# A nanobody against the helices and tail of a Sel1 repeat protein

A leucine on one of the target's helices is the landmark of this site, with loops from the starting nanobody (VHH) converging on it. The target is a Sel1 repeat family protein from an Oceanospirillaceae bacterium, possibly a single domain of it. All structures and binding outcomes here are computed predictions, and none comes from an experiment.

Target sequence: MHSLHPWQSQVLLSYSLEDEVDMSQSGGHEFKLACQYEYQQSYLRAQFWYQTSARKGHHQGQNNLAVIYALGRVEQASPVDALNWLLKSAEQGDPLAKRNLTCLRIDSQTLSNQRFVI

Starting nanobody: EVQLQASGGGFVQPGGSLRLSCAASGSTLSPSVIGWFRQAPGKEREFVSAIINIGVEISYYADSVKGRFTISRDNSKNTVYLQMNSLRAEDTATYYCAPLLDFLSGDRYVYWGQGTQVTVSS

Numbering runs sequentially along each chain, not by an antibody scheme. The landmark is target Leu87, initially covered by binder Val33, Ile52 and Leu101. Binder Ile54 and Ile58 meet the target's own Leu101, while the framework lies along the target's C-terminal tail. Every mutation is in the binder, and each mutant is built on and compared with the baseline, the best design so far.

## CDR2 and CDR3 around target Leu87

With p.Val56Ser, the binder is expected to bind about as tightly as the baseline. The CDR2 valine only grazes target Thr102, and serine keeps no lasting contact, so there seems little to lose. Binder Leu104 picks up target Gln114, but the baseline stands.

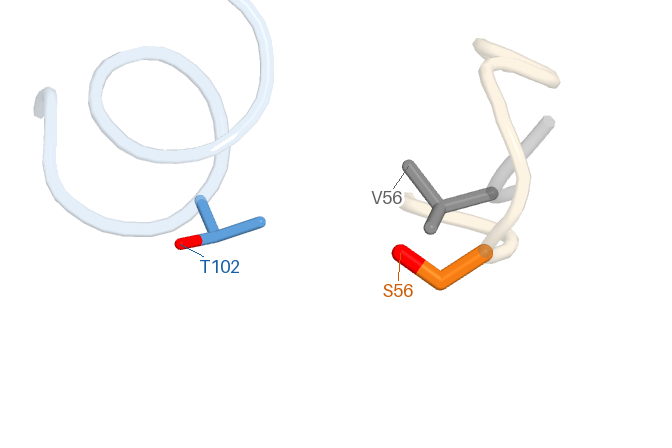
The p.Val56Ser mutation beside target Thr102, with the old side chain in gray, the new one in orange and target residues in blue. Only one of the repeated predictions is pictured each time, with dashes for its possible hydrogen bonds; the text follows the consensus of the predictions, so the two can differ.

For p.Ile52Trp + p.Ser105Arg, we'd expect weaker binding than the baseline's, and the pair is dropped. Binder Ile52 rests on target Leu87, while Ser105 in CDR3 brushes target Asn84 and Lys88. The mutant cannot be placed reliably. Tryptophan may crowd the leucine, or arginine may repel the lysine.

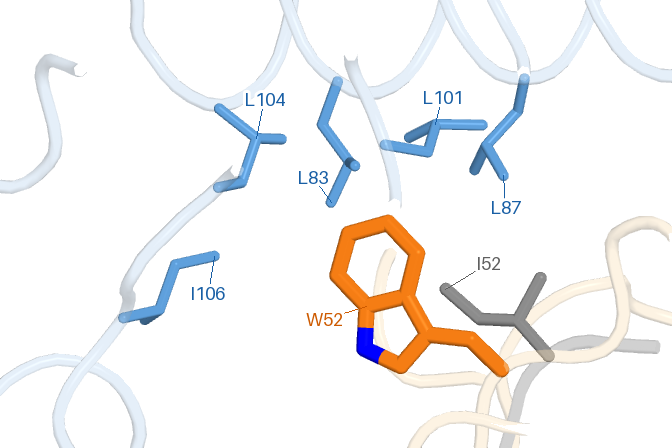
The p.Ile52Trp mutation with target Leu83, Leu87, Leu101, Leu104 and Ile106.

With p.Ile52Ser + p.Leu101Trp included, the binder is predicted to underperform the baseline, which stays. Both original side chains lie against target Leu87, and no dependable pose remains. Making one small and polar and the other bulky plausibly spoils that hydrophobic fit, though their effects cannot be separated.

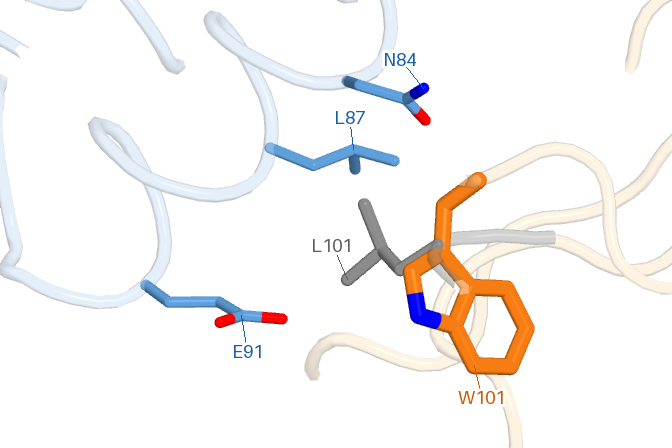
The p.Leu101Trp mutation with target Asn84, Leu87 and Glu91.

The p.Leu101Phe + p.Ser105Thr mutant is predicted to be indistinguishable from the baseline. Phenylalanine keeps target Leu87 and reaches Lys88, while threonine skims target Asn84 and Lys88 as serine does. Binder Leu104 again finds target Gln114. A ring evidently fits here without a net benefit, and neither mutation is kept.

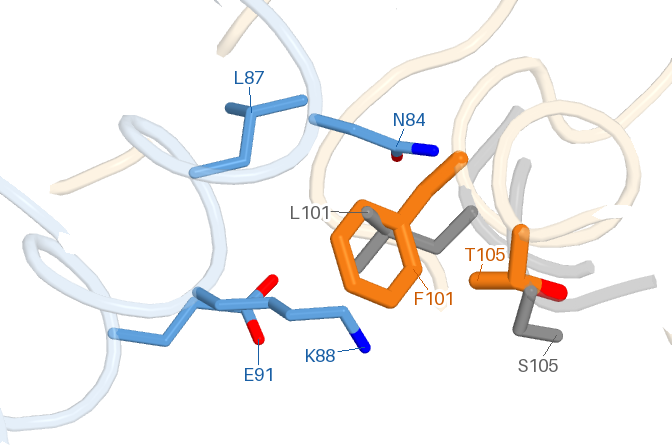
The p.Leu101Phe and p.Ser105Thr mutations with target Asn84, Leu87, Lys88 and Glu91.

With p.Leu104Met + p.Arg108Leu, the binder is expected to bind less tightly, so both are discarded. In CDR3, Leu104 lightly touches target Val80, Leu83 and Asn84, and Arg108 lies against target Val117. The mutant's position is uncertain, and these modest contacts do not reveal which mutation costs more.

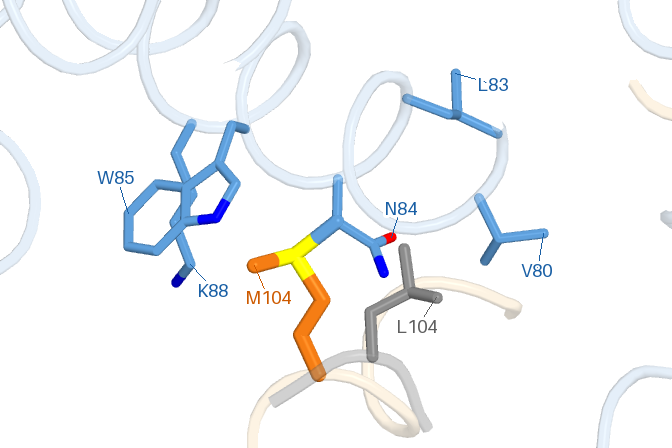
The p.Leu104Met mutation with target Val80, Leu83, Asn84, Trp85 and Lys88.

## CDR1 and the target's tail

For p.Pro31Asn + p.Val33Ala, we'd expect stronger binding, and this mutant becomes the baseline. Neither residue at CDR1 position 31 holds a steady contact, and alanine still meets target Leu87. Elsewhere, binder Phe103 gains target Leu111. Removing a rigid proline and trimming a valine may let the loops settle differently, but the local contacts do not explain the gain.

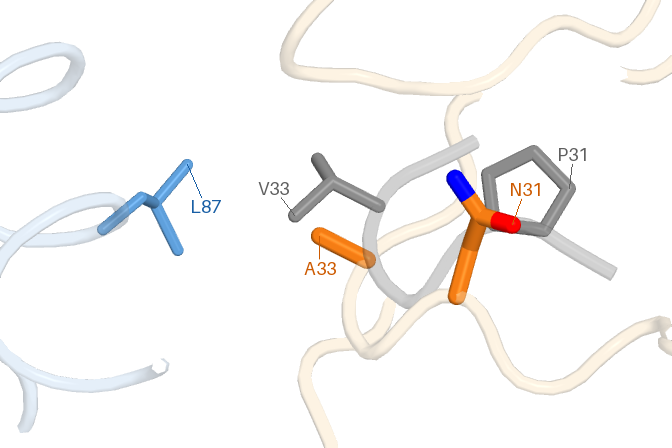
The p.Pro31Asn and p.Val33Ala mutations with target Leu87.

With p.Phe103Trp included, the binder is predicted to outbind the baseline, and the mutation is carried forward. This CDR3 phenylalanine sits against target Leu111 and Gln114, and tryptophan extends to Phe116 as well. Binder Tyr60 gains target Leu111, although binder Phe47 loses its contact with target Ser108 and its backbone hydrogen bond to Ser112. The broader ring probably covers the tail's hydrophobic surface better.

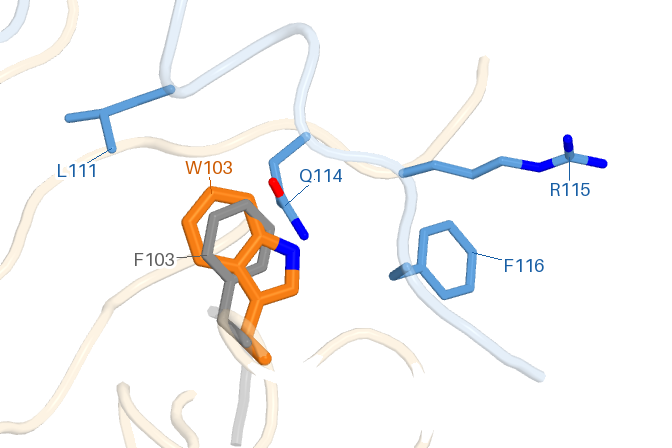
The p.Phe103Trp mutation with target Leu111, Gln114, Arg115 and Phe116.

## The helical face from target Leu83 to Leu101

The p.Ile52Ser + p.Leu104Tyr mutant is predicted to bind far more loosely and is set aside. In the baseline, binder Ile52 covers target Leu87, and binder Leu104 now sits against target Leu83 and Asn84. No credible complex emerges. Serine gives up hydrophobic surface, and tyrosine may be too large for the space.

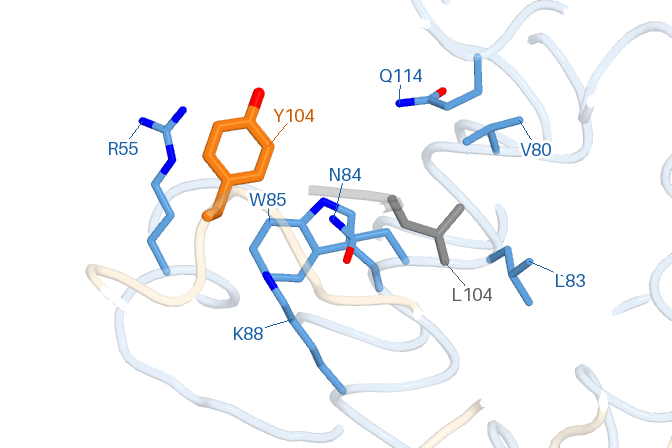
The p.Leu104Tyr mutation laid onto the earlier design's pose, with target Val80, Leu83, Asn84, Trp85, Lys88 and Gln114.

With p.Ile52Val, the binder is expected to bind less tightly, so isoleucine stays. Valine still touches target Leu87, but the pose shifts and binder Leu101 loses target Lys88. Since only one carbon is removed, isoleucine's exact shape probably helps set how the nanobody sits.

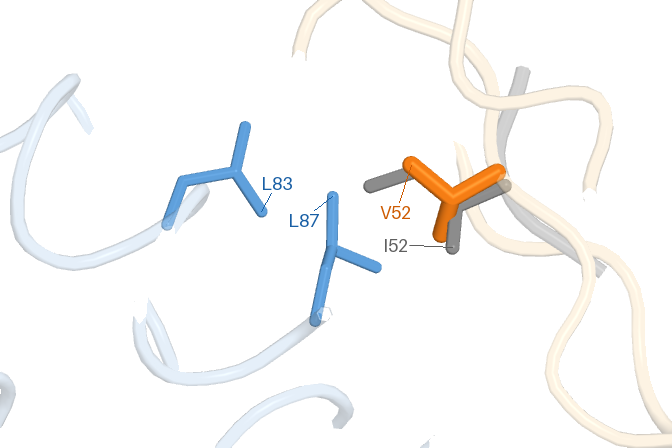
The p.Ile52Val mutation with target Leu83 and Leu87.

For p.Ser32Val + p.Leu100Asp, we'd expect much weaker binding, and the baseline holds. Binder Ser32 hydrogen-bonds to target Glu91, and Leu100 in CDR3 grazes target Leu87. The mutant has no trustworthy pose. Valine cannot make that bond, while aspartate brings a charge near a hydrophobic patch, so either could be responsible.

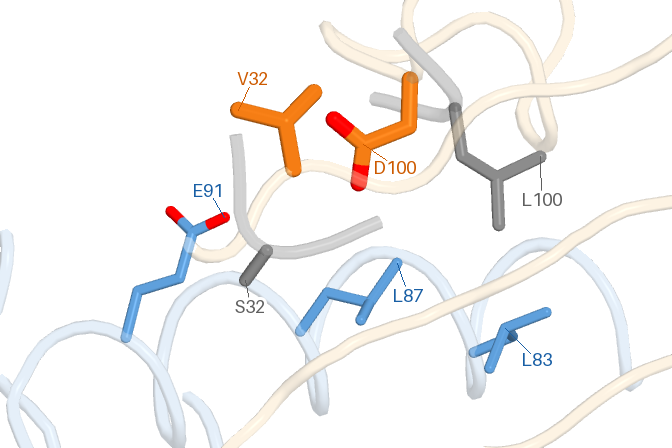
The p.Ser32Val and p.Leu100Asp mutations with target Leu83, Leu87 and Glu91.

With p.Ile54Leu + p.Val110Ile included, the binder is predicted to track the baseline closely. Binder residue 54 moves from target Lys98 and Leu101 to Ala90 and Glu91. Residue 110, at the end of CDR3, trades a faint touch on target Val117 for packing against Phe116. These look like even exchanges, and neither is retained.

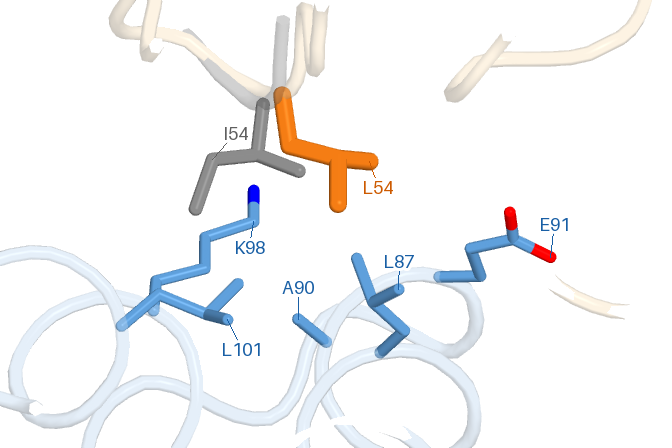
The p.Ile54Leu mutation with target Leu87, Ala90, Glu91, Lys98 and Leu101.

The p.Ser32Tyr + p.Ile54Val mutant is predicted to bind more tightly and takes over as the baseline. Tyrosine gives up serine's hydrogen bond to target Glu91, but packs against target Ala90, Glu91 and Lys98 and hydrogen-bonds to the lysine. Valine keeps target Lys98 and Leu101. The new contacts point to the tyrosine, whose ring suits the carbon stems of charged side chains, though it is not tested alone.

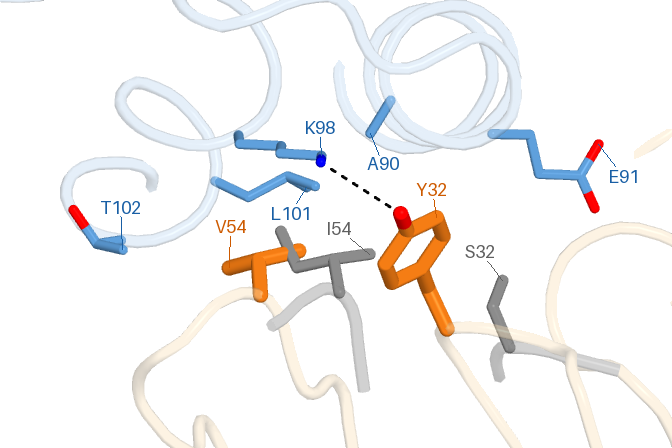
The p.Ser32Tyr and p.Ile54Val mutations with target Ala90, Glu91, Lys98, Leu101 and Thr102.

With p.Leu100Ile + p.Leu101Phe, the binder is expected to bind far less tightly, and the pair is dropped. Both binder leucines lie on target Leu87, with the second also meeting Asn84 and Lys88. The mutant cannot be positioned with confidence. Phenylalanine is tolerated in the earlier mutant, so suspicion falls on isoleucine's branching near the backbone, or on the combination in this altered baseline.

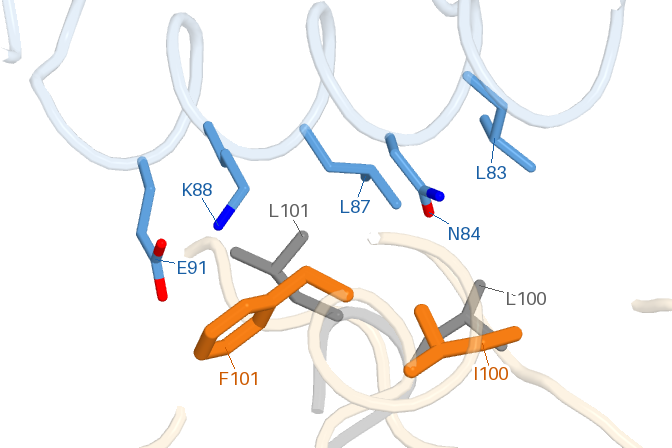
The p.Leu100Ile and p.Leu101Phe mutations with target Leu83, Asn84, Leu87, Lys88 and Glu91.

For p.Val54Tyr + p.Trp103Arg, we'd expect much weaker binding, leaving the baseline unchanged. Binder Val54 meets target Lys98 and Leu101, and Trp103 spans target Leu111, Gln114 and Phe116. No reliable pose survives. Replacing a broad ring with a flexible charge on that largely hydrophobic surface is a plausible cause, but this pair cannot establish it.

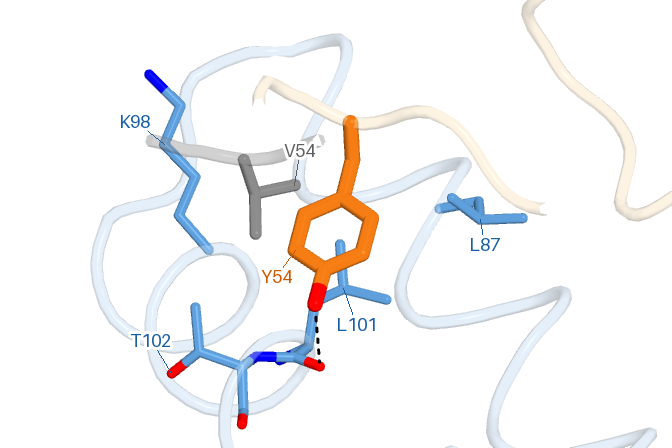
The p.Val54Tyr mutation with target Leu87, Lys98, Leu101 and Thr102.

## Target Glu91, Lys98 and the tail

With p.Leu101Ser + p.Val110Gly included, the binder is predicted to outbind the baseline, and both carry forward. Serine keeps target Leu87, lets go of Asn84 and Lys88, and hydrogen-bonds to Glu91. Binder position 110 has no steady contact before or after.

The interface also rearranges. Binder Asn31 gains target Glu91 and a hydrogen bond to Lys98, and binder Val54 reaches target Thr102. Binder Ala33 and Ile52 leave target Leu87, and binder Ile58 leaves target Leu101. The new polar bonds may outweigh the lost packing, though glycine's flexibility could also contribute.

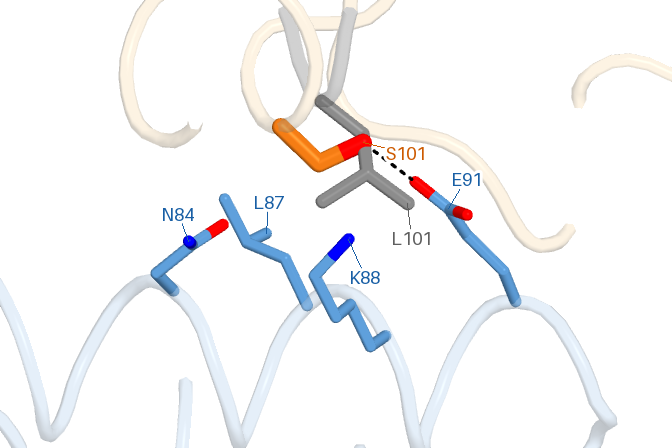
The p.Leu101Ser mutation with target Asn84, Leu87, Lys88 and Glu91.

The p.Asn53Ser + p.Asp102Ser mutant is predicted to match the baseline and is not adopted. These CDR2 and CDR3 positions make no lasting target contact in either form, which probably explains the indifference.

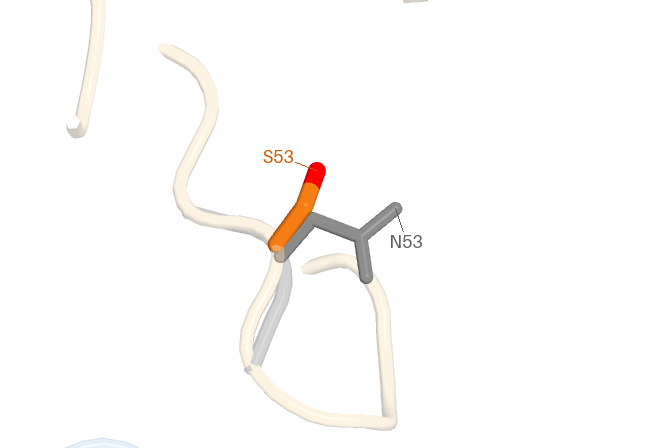
The p.Asn53Ser mutation, with no target residue near enough to be drawn.

With p.Asn31Phe + p.Gly106Phe, the binder is expected to bind less tightly, so neither is kept. Binder Phe31 still touches target Glu91 but cannot hydrogen-bond to Lys98. Binder Phe106 gains target Phe116, and Ala33 regains target Leu87. However, binder Ser101 loses both target Leu87 and its bond to Glu91, and Tyr60 loses target Ser108. The added packing apparently fails to repay those losses.

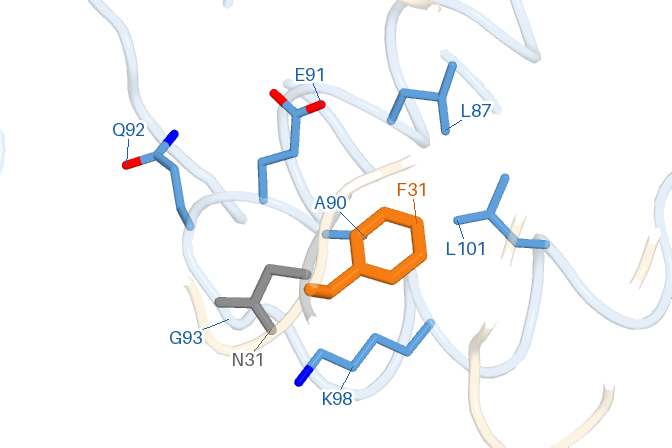
The p.Asn31Phe mutation with target Leu87, Ala90, Glu91, Lys98 and Leu101.

For p.Val54Tyr alone, we'd expect stronger binding, and it joins the baseline. Tyrosine keeps target Lys98 and Leu101 and exchanges Thr102 for Ala90, probably filling the space between the helices better. Binder Ile58 gains target Arg105, and Tyr60 packs against target Ile106 and hydrogen-bonds to its backbone. Binder Tyr61 loses a backbone bond to target Ser108. This result implicates p.Trp103Arg in the earlier pairing, although the baseline has changed in between.

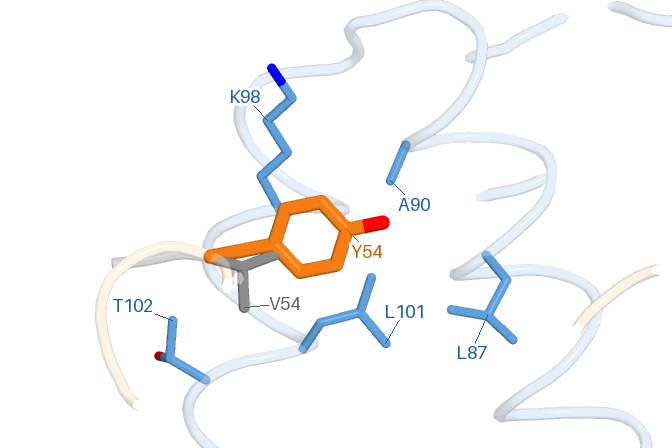
The p.Val54Tyr mutation with target Leu87, Ala90, Lys98, Leu101 and Thr102.

With p.Ile52Lys + p.Trp103Leu included, the binder is predicted to fall far short of the baseline, and both are discarded. Binder Ile52 now rests on target Leu101, while Trp103 meets target Gln114 and hydrogen-bonds to the backbone of target Leu111. The mutant finds no convincing pose. Lysine puts a charge at a hydrophobic contact, and leucine lacks tryptophan's breadth and hydrogen-bond donor, so both may hurt.

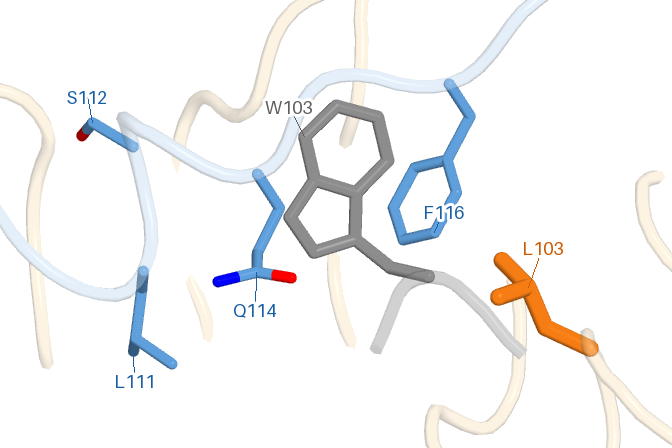
The p.Trp103Leu mutation laid onto the earlier design's pose, with target Leu111, Ser112, Gln114 and Phe116.

## The whole interface

The best design carries p.Pro31Asn + p.Ser32Tyr + p.Val33Ala + p.Ile54Tyr + p.Leu101Ser + p.Phe103Trp + p.Val110Gly. It is predicted to bind far more tightly than the starting nanobody, with a confidently modelled interface.

Final nanobody: EVQLQASGGGFVQPGGSLRLSCAASGSTLSNYAIGWFRQAPGKEREFVSAIINYGVEISYYADSVKGRFTISRDNSKNTVYLQMNSLRAEDTATYYCAPLSDWLSGDRYGYWGQGTQVTVSS

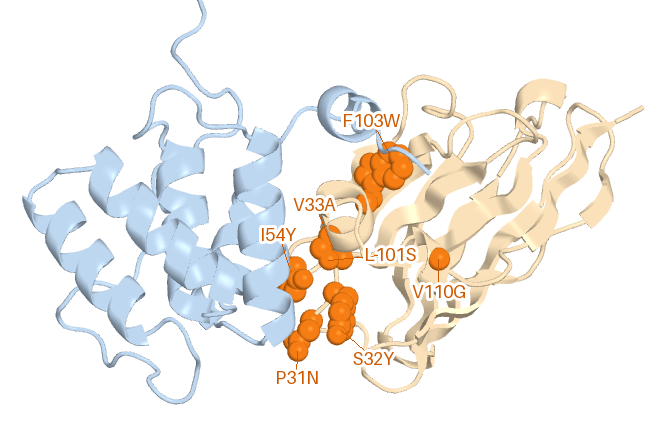
The final complex, with the target in pale blue, the binder in pale orange and side chains that differ from the start as orange spheres.

The predictions favor hydrophobic cover on the target's leucines and neutral hydrogen-bonding groups at the charged residues beside them. Binder Leu100 covers target Leu87, binder Leu104 meets target Leu83, and binder Ile52 and Tyr54 share target Leu101. Binder Ser101 bonds to target Glu91, with Tyr32 packed against the same glutamate. Binder Asn31 bonds to target Lys98, and Ser105 to target Asn84 and Lys88. Along the tail, the models favor aromatics: binder Trp103 with its bond to the target backbone, supported by framework Phe47 and Tyr60.

The models argue against replacing binder Ile52, where even valine is predicted to weaken binding. They also disfavor every mutant that replaces binder Leu100, Trp103 or Leu104, especially with charge at 100 or 103, although that evidence comes from paired mutations. Extra hydrophobic bulk looks unhelpful where it displaces the bonds to target Glu91 and Lys98. Binder positions 53, 56 and 102 appear to tolerate serine, with no predicted gain.